Student: The target is an SCP-2 family sterol carrier protein from an Actinomycetes bacterium.

Target sequence: MDIRAFFESLPAKADPADIAGIDNTYCFVIENTGTWNVTIRDSSVTVGEGEAAADTTFRLSAETFEKLADGKQNPMMAYMTGKLKVEGDLGAATKLQHLF

Starting antibody Fv, with heavy (HC) and light (LC) chains each numbered sequentially: VH: DVQLQESGPSLVKPSQTLSLTCSVTGDVHTINKWSWIRKFPGNRLEYMGYVNKYGETFYNPSLKSRISITRDTSKNQYYLDLNSVTTEDTATYYCANDVQGYWGQGTLVTVSA VL: DIVLTQSPATLSVTPGNSVSLSCRASQSVKKVLHWYQQKSHESPRLLIKAASTRMSGIPSRFSGSGSGTDFTLSINSVETEDFGMYFCQQAIEKPRTFGGGTKLEIK

Here is the predicted structure of the unmutated complex.
């Protein structure tokens, strides 16, 4: 999977009806791959590259990210087993599960 | 590229269940929702519902007691069941991801005694 | 449900002329309004996303404008391949809804 292409496509594939009312910032730190910041506001998604302060930060391996994006890994199980580390606002984190 | 293809019967009798399959090929990981949309005679389009990659569903309230959308991720197949059909359910049925603009070719289903 | 009203129902045009198609929403959909083309025996084709964003591969003669409740699809210098049905769709809330369509036909 091309993880950079995944994040670049995210604004186009996000369903506005699923993200309406979300006003949160997210940071994805993907080991040995890169860091992306994602802002969800006004029924839209914007994406930038690089680490930034965010409401919620996710830390995970590229393998775990790919399994999550392919629907082959349950996000809650990944969190519970330590494969997905979540820092900051956990309430904001739960709002994101429909974005992928 | 992603390709969607509907399959199923073209004729269903009133009171029966309409069952359709959507087969998805190509770059399937870019699709996170699989929707069913139908077009009635007279060009009226109706969004029926979806299933997402976690198995969560949305059903149009106009159909909620009659509709079921399910999936088999090992086959990349997505299913529509519409119970207790009447002649008013005669339409062309599409599987789609309408957010990203992917649509199948559509399949005409006629409900007739 | 959000009702989308398209006008006119039928629009006759000579190739080479320009047209505008209207879509009015019963309540604000902000900019989350999409335009589809559907020719006979074909599936819908997404032309314009989010009121004004042209999809890849769509000719520049197609353009969209509007926000809130009033939206327009413009086709400059209509070509013979453009004849068919045009639908608007709101995707701001569930269930998504479609307009009744405008038939673009040769004059």
């Amino acid at each position: 999977m091309d993880i950079r292409a995944f994040f670049e496509s995210l604004p186009a594939k996000a369903d506005p009806a699923d993200i309406a009312g979300i006003d949160n910032t997210y940071c994805f730190v993907i080991e040995n791959t890169g860091t992306w910041n994602v802002t969800i506001r006004d029924s839209s998604v914007t994406v930038g590259e690089g680490e930034a302060a965010a409401d919620t930060t996710f830390r995970l391996s590229a393998e775990t990210f790919e399994k999550l994006a392919d629907g082959k890994q349950n996000p809650m199980m990944a969190y519970m087993t330590g494969k997905l580390k979540v820092e900051g606002d956990l309430g904001a984190a739960t709002k994101l599960q429909h974005l992928f | 590229d992603v390709q969607l293809q509907e399959s199923g019967p073209s004729l269903v009798k009133p009171s029966q269940t309409l069952s359709l399959t959507c087969s998805v090929t190509g770059d399937v990981h870019t699709i996170n929702k699989w929707s069913w949309i139908r077009k009635f005679p007279g060009n009226r389009l109706e969004y029926m519902g979806y299933v997402n990659k976690y198995g969560e569903t949305f059903y149009n309230p106009s159909l909620k007691s009659r509709i079921s959308i399910t999936r088999d991720t090992s086959k990349n197949q997505y299913y529509l069941d519409l119970n207790s059909v009447t002649t008013e359910d005669t339409a062309t049925y599409y599987c789609a991801n309408d957010v990203q603009g992917y649509w199948g070719q559509g399949t005409l289903v006629t409900v007739s005694a | 449900d959000i009702v989308l009203t398209q006008s006119p129902a039928t629009l006759s045009v000579t190739p080479g002329n320009s047209v505008s198609l209207s879509c009015r929403a019963s309540q604000s959909v902000k900019k989350v309004l999409h335009w589809y083309q559907q020719k006979s025996h074909e599936s819908p084709r997404l032309l314009i996303k989010a009121a004004s964003t042209r999809m890849s591969g769509i000719p520049s003669r197609f353009s969209g404008s509007g926000s809130g409740t009033d939206f327009t699809l413009s086709i400059n210098s209509v070509e013979t391949e453009d004849f068919g049905m045009y639908f608007c769709q709101q995707a701001i809330e569930k269930p998504r809804t479609f307009g009744g369509g405008t038939k673009l036909e040769i004059k």

Tutor: All structures and binding changes here are computed predictions, not laboratory measurements.

Student: What does HC N32D with LC E93Q/R96Y do?

Tutor: It ranks worse than the start. Originally, HC N32 hydrogen-bonds to the backbone of target F100, LC R96 forms a salt bridge with target D15, and LC E93 grazes target A17. The mutant cannot be placed reliably, so its contacts are unknown, but removing a positive partner for an aspartate plausibly hurts.

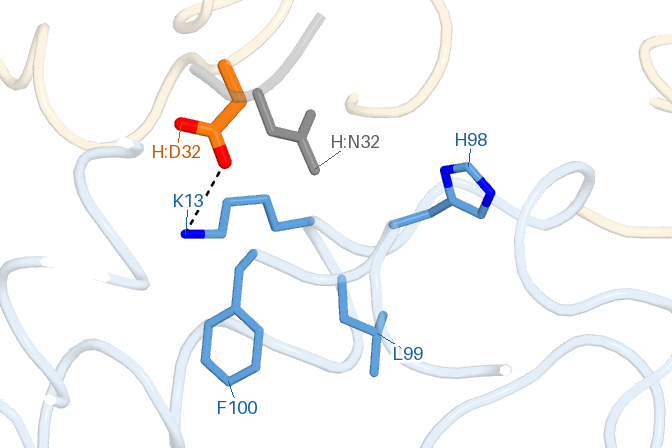
HC N32D is shown near target K13 and F100, with the old side chain gray, the new one orange and target residues blue. Here and below, any dashes link polar atoms that lie close in one sampled model; the text goes by what most predictions agree on, which may be fewer bonds.

Student: What about HC E56D/V99N/Q100F?

Tutor: That is a large predicted loss, with no dependable binding mode. Beforehand, HC V99 rests against target D15 and HC Q100 against target K13, while HC E56 only skims target H98. A polar asparagine or a bulky phenylalanine may disrupt the fit of CDR-H3, the third heavy-chain binding loop.

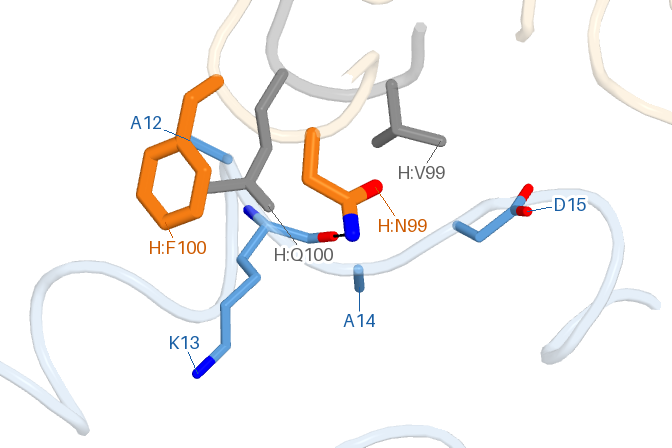
HC V99N/Q100F is shown beside target A12 through D15.

Student: And HC T30S/N32K?

Tutor: It ranks far worse, so the start remains the working design. HC T30 has little contact with target K13, which makes HC N32 and its bond to target F100 the likelier source. A long, charged lysine may not fit there, though the new complex is too uncertain to tell.

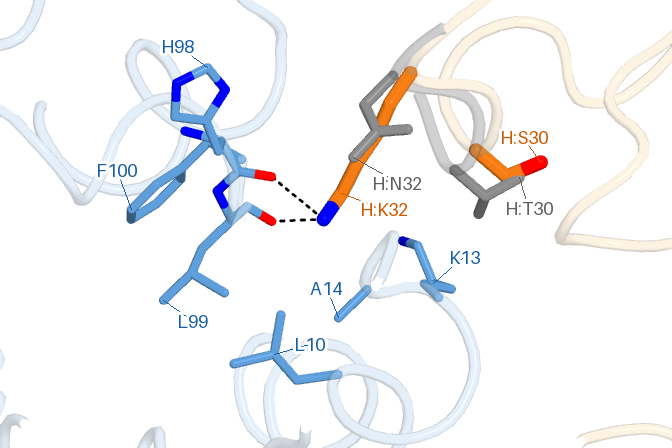
HC T30S/N32K is shown near target K13, H98 and F100.

Student: How does HC Y54F/V99I fare?

Tutor: It is predicted to be beneficial and becomes the working design. HC Y54 only brushes target L68, Q97 and F100, whereas phenylalanine, lacking the hydroxyl, settles against target G71 and F100. HC I99 keeps valine's contact with target D15 while adding a carbon. Closer nonpolar packing may explain the gain, but neither mutation is tested alone.

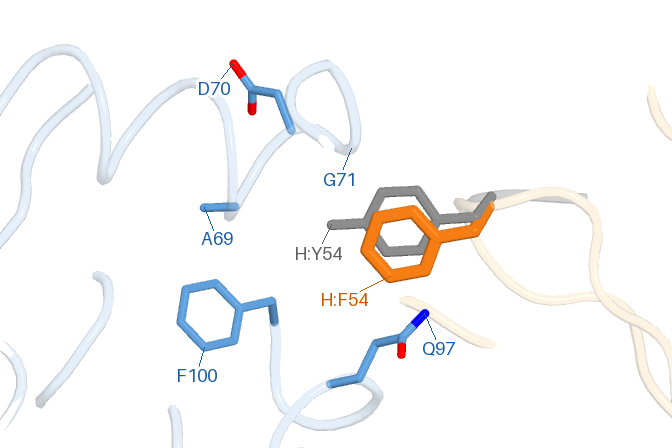
HC Y54F is shown near target G71 and F100, with the old binder laid onto the new pose.

Student: What happens with HC E56H and LC V32A/I92Y?

Tutor: They rank worse than the working design. HC position 56 and LC position 92 stay peripheral. LC A32 still meets target P16, but offers the proline ring less surface than valine. That may contribute, as may HC Q100 losing its contact with target A12.

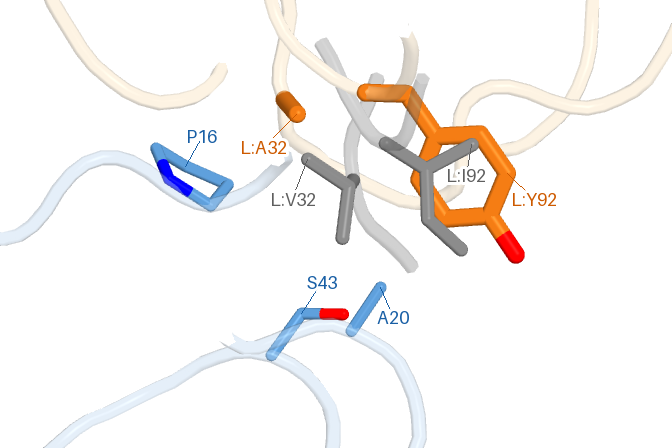
LC V32A/I92Y is shown with target P16, A20 and S43.

Student: What about HC F54R/I99G?

Tutor: The pair is predicted to be deleterious. HC R54 trades the ring's packing for contact with target Q97 and hydrogen bonds to the backbone of target Q97 and F100. HC G99, with no side chain, gives up target D15 and merely grazes target A12. HC K53 also ends up near target K13, so both lost packing and charge repulsion could matter.

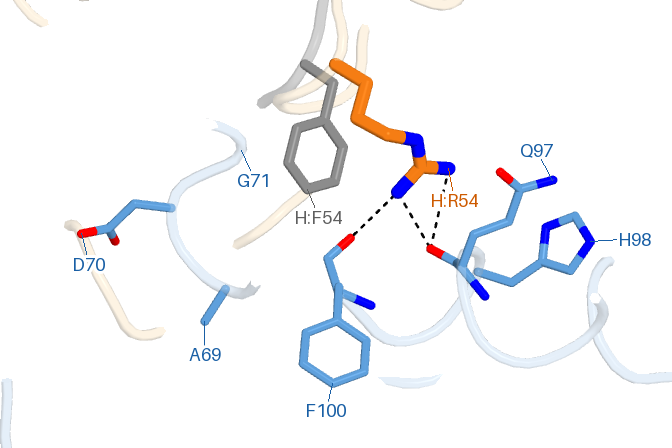
HC F54R is shown among target G71, Q97 and F100.

Student: How about HC T30R/Y50D with LC A91I?

Tutor: This is a predicted gain, and all three mutations enter the working design. LC I91 keeps alanine's backbone hydrogen bond with target A17 and adds packing against target P16, a natural partner for an aliphatic side chain. HC R30, like the threonine, only brushes target K13, and HC D50 loses tyrosine's faint contact with target D18. Elsewhere, HC H29 gains a backbone hydrogen bond to target K13, and LC K94 a salt bridge with target D15. No single mutation can take the credit.

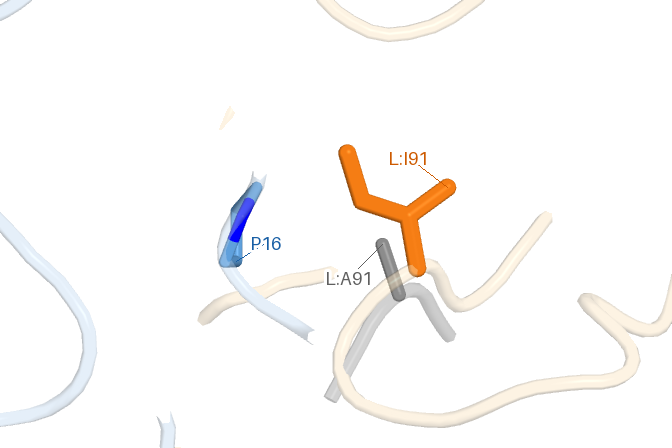
LC A91I is shown beside target P16.

Student: What does HC F54R do alongside LC I91L/I92L?

Tutor: The combination is predicted to be neutral. HC R54 loosens against target G71 and F100, LC L91 loses the close fit to target P16 and the bond to A17, and LC L92 stays marginal. LC K94 also loses its salt bridge with target D18. The contacts do not explain the unchanged rank, but it suggests that HC I99G was the costlier part of the earlier pair.

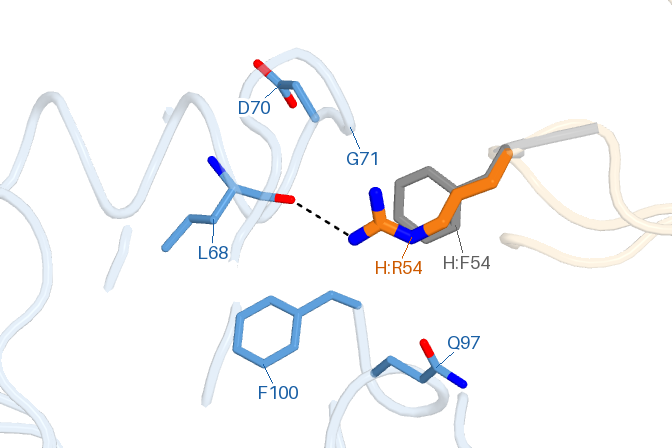
HC F54R is shown near target L68, G71, Q97 and F100.

Student: And LC K30Y/R96H?

Tutor: It ranks worse. LC Y30 loses lysine's slight contact with target D42 and S43. At target D15, the LC R96 salt bridge becomes a hydrogen bond from histidine, which is shorter and mostly uncharged, while HC D50 now lies close to that same aspartate. Poorer charge balance is a reasonable inference.

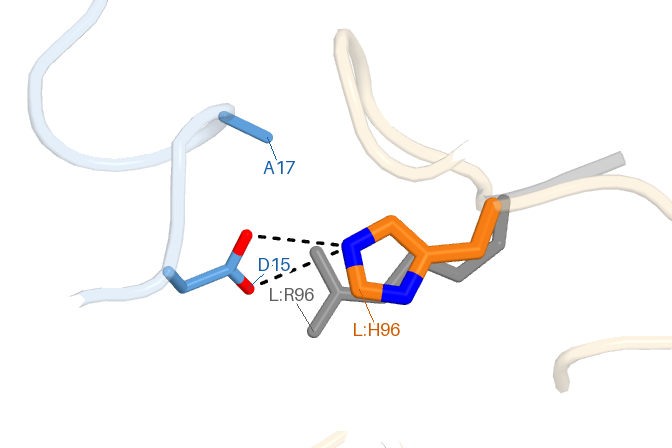
LC R96H is shown with target D15 and A17.

Student: What comes of HC K33T/Q100R?

Tutor: A large predicted loss, leaving no trustworthy arrangement to inspect. In the working design, HC K33 lies against target D15 and forms salt bridges with target D15 and D18, which a short, neutral threonine cannot do. Arginine may also fit badly where HC Q100 meets target A12.

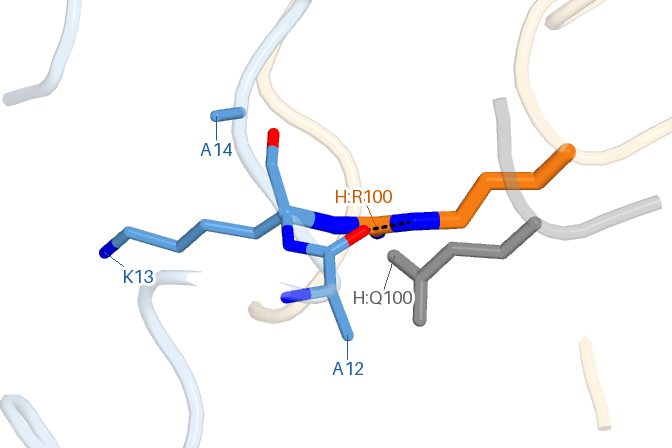
HC Q100R is shown beside target A12, K13 and A14.

Student: How does HC H29Q/N32Q with LC K94Y compare?

Tutor: It ranks about the same and is not carried forward. HC Q29 preserves the backbone hydrogen bond to target K13, and HC Q32 sits more snugly against that lysine than asparagine does. LC Y94 keeps contact with target A17 but replaces the salt bridges to target D15 and D18 with a hydrogen bond to D15. The added packing may offset the lost charge.

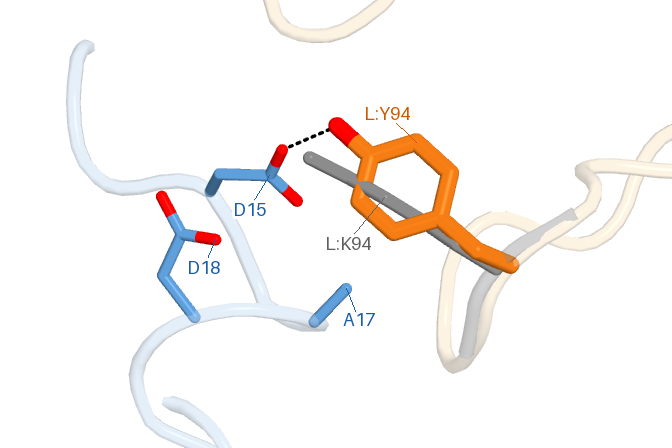
LC K94Y is shown near target D15, A17 and D18.

Student: What about HC I99T with LC K49Y/I92T?

Tutor: That trial is predicted to be strongly deleterious. HC I99 fits against target A14 and D15, whereas the smaller, polar threonine only skims that stretch. LC Y49 loses a faint contact with target A12, LC T92 remains peripheral, and LC K94 loses its salt bridge with target D15. Like the asparagine and glycine trials, this suggests that HC position 99 needs nonpolar bulk.

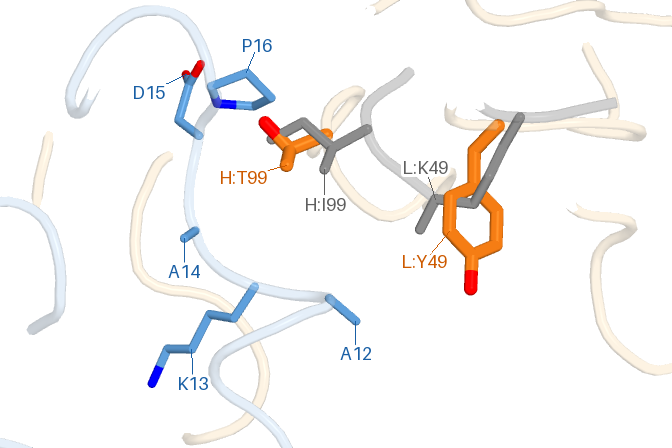
HC I99T and LC K49Y are shown along target A12 through P16.

Student: And HC K33P/K53R with LC I92T?

Tutor: It ranks far worse. HC P33 still touches target D15, but the salt bridges to target D15 and D18 vanish. HC R53 keeps lysine's contacts with target A69 and F100 and adds a hydrogen bond to the F100 backbone, while LC T92 stays marginal. The binder shifts, separating HC Q100 from target A12 and breaking the salt bridge from LC K94 to target D18. Losing HC K33 seems the likeliest cause.

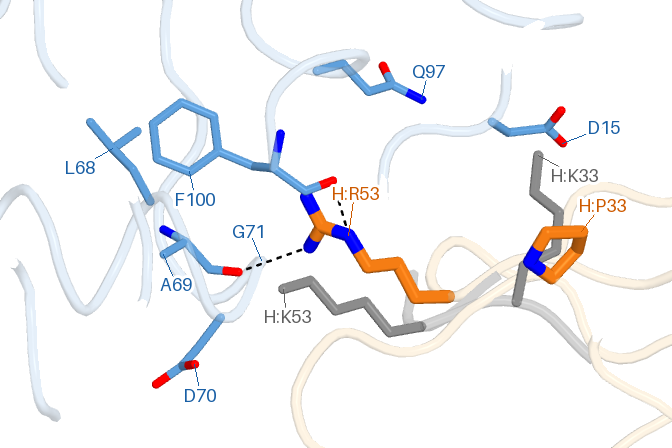
HC K33P/K53R is shown with target D15, A69 and F100.

Student: What does HC K53S with LC V32L do?

Tutor: The predicted effect is neutral, so the working design stands. HC S53 gives up the hydrogen bond to the target A69 backbone and most contact with target F100. LC L32 meets target P16 as valine does. HC N32 gains packing against target K13 and F100, perhaps compensating, although HC D50 approaches the like-charged target D15.

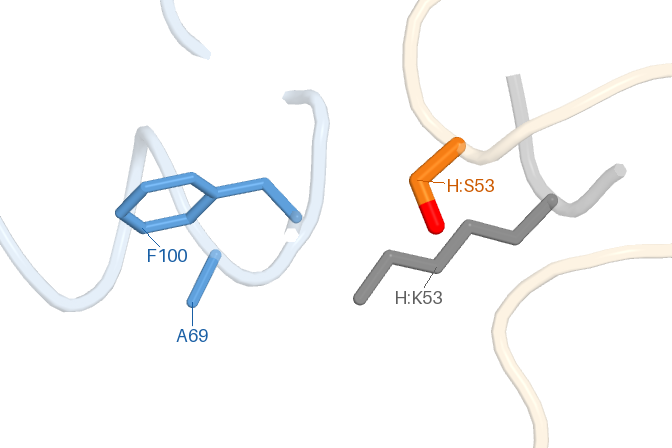
HC K53S is shown near target A69 and F100.

Student: How about HC K33Y with LC K49M/E93Y?

Tutor: The predicted loss is large, and no reliable complex emerges. LC K49 and E93 originally make only glancing contacts, with target A12 and A17 respectively. Suspicion therefore falls on HC K33Y, since tyrosine cannot supply a positive charge to target D15 and D18.

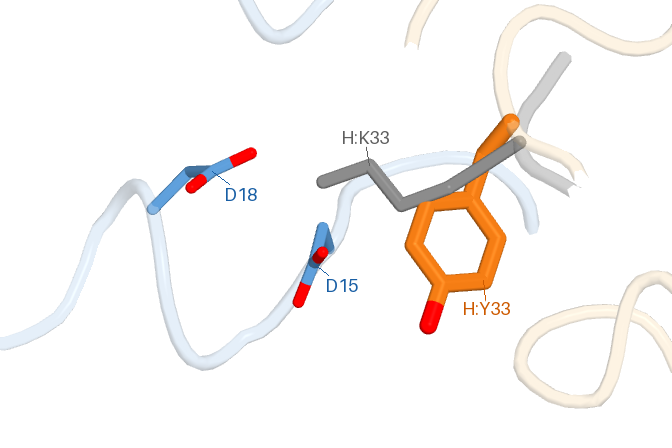
HC K33Y is shown beside target D15 and D18.

Student: And LC K30N/I92V?

Tutor: It ranks level with the working design and is not adopted. Like the residues they replace, LC N30 brushes target D42 and S43, and LC V92 brushes target P16, A17, A20 and S43. LC K94 loses its salt bridge with target D18 at no evident cost.

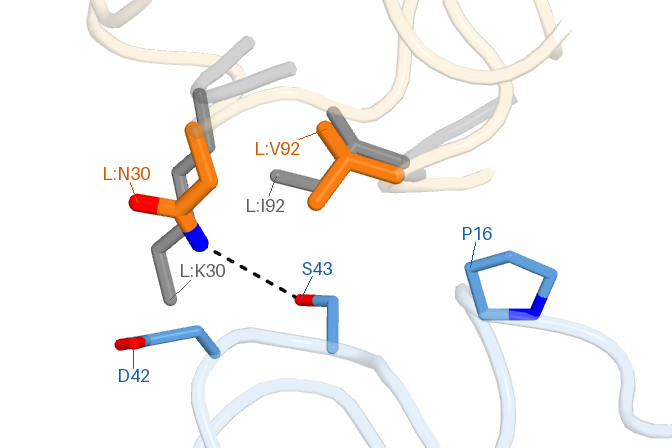
LC K30N/I92V is shown with target P16, D42 and S43.

Student: Which design ranks best overall?

Tutor: The one carrying HC T30R/Y50D/Y54F/V99I and LC A91I. It ranks far better than the start, and its interface is predicted with moderate confidence.

Its sequence is: VH: DVQLQESGPSLVKPSQTLSLTCSVTGDVHRINKWSWIRKFPGNRLEYMGDVNKFGETFYNPSLKSRISITRDTSKNQYYLDLNSVTTEDTATYYCANDIQGYWGQGTLVTVSA VL: DIVLTQSPATLSVTPGNSVSLSCRASQSVKKVLHWYQQKSHESPRLLIKAASTRMSGIPSRFSGSGSGTDFTLSINSVETEDFGMYFCQQIIEKPRTFGGGTKLEIK

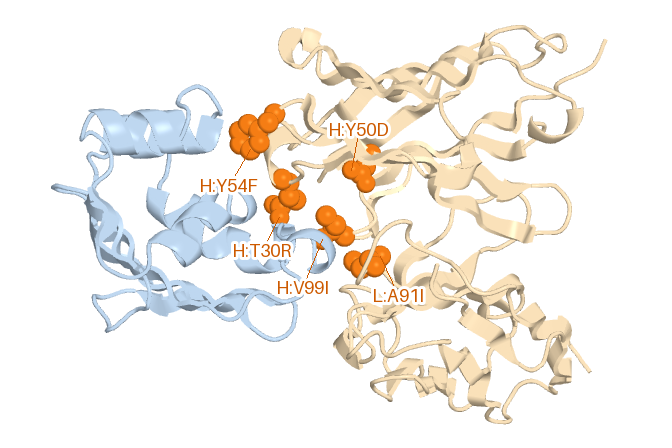
The whole final complex is shown with the target pale blue, the binder pale orange and side chains that differ from the start as orange spheres.

Student: What does this target want from a binder?

Tutor: The predictions favor positive charge facing target D15 and D18, chiefly lysine at HC position 33, with arginine at LC position 96 also pairing with D15. LC K94 joins them but appears more replaceable.

They also favor nonpolar packing: isoleucine at HC position 99 against target A14 and D15, aliphatic side chains at LC positions 32 and 91 around target P16, and phenylalanine at HC position 54 against target G71 and F100, though arginine is tolerated there in one combination. HC H29 and K53 add hydrogen bonds, yet both can change in neutral trials.

The predictions argue against replacing HC K33 or LC R96, making HC position 99 tiny or polar, placing a charge at HC position 32, or swapping HC Q100 for phenylalanine or arginine. Because every trial combines mutations, each of these preferences is an inference.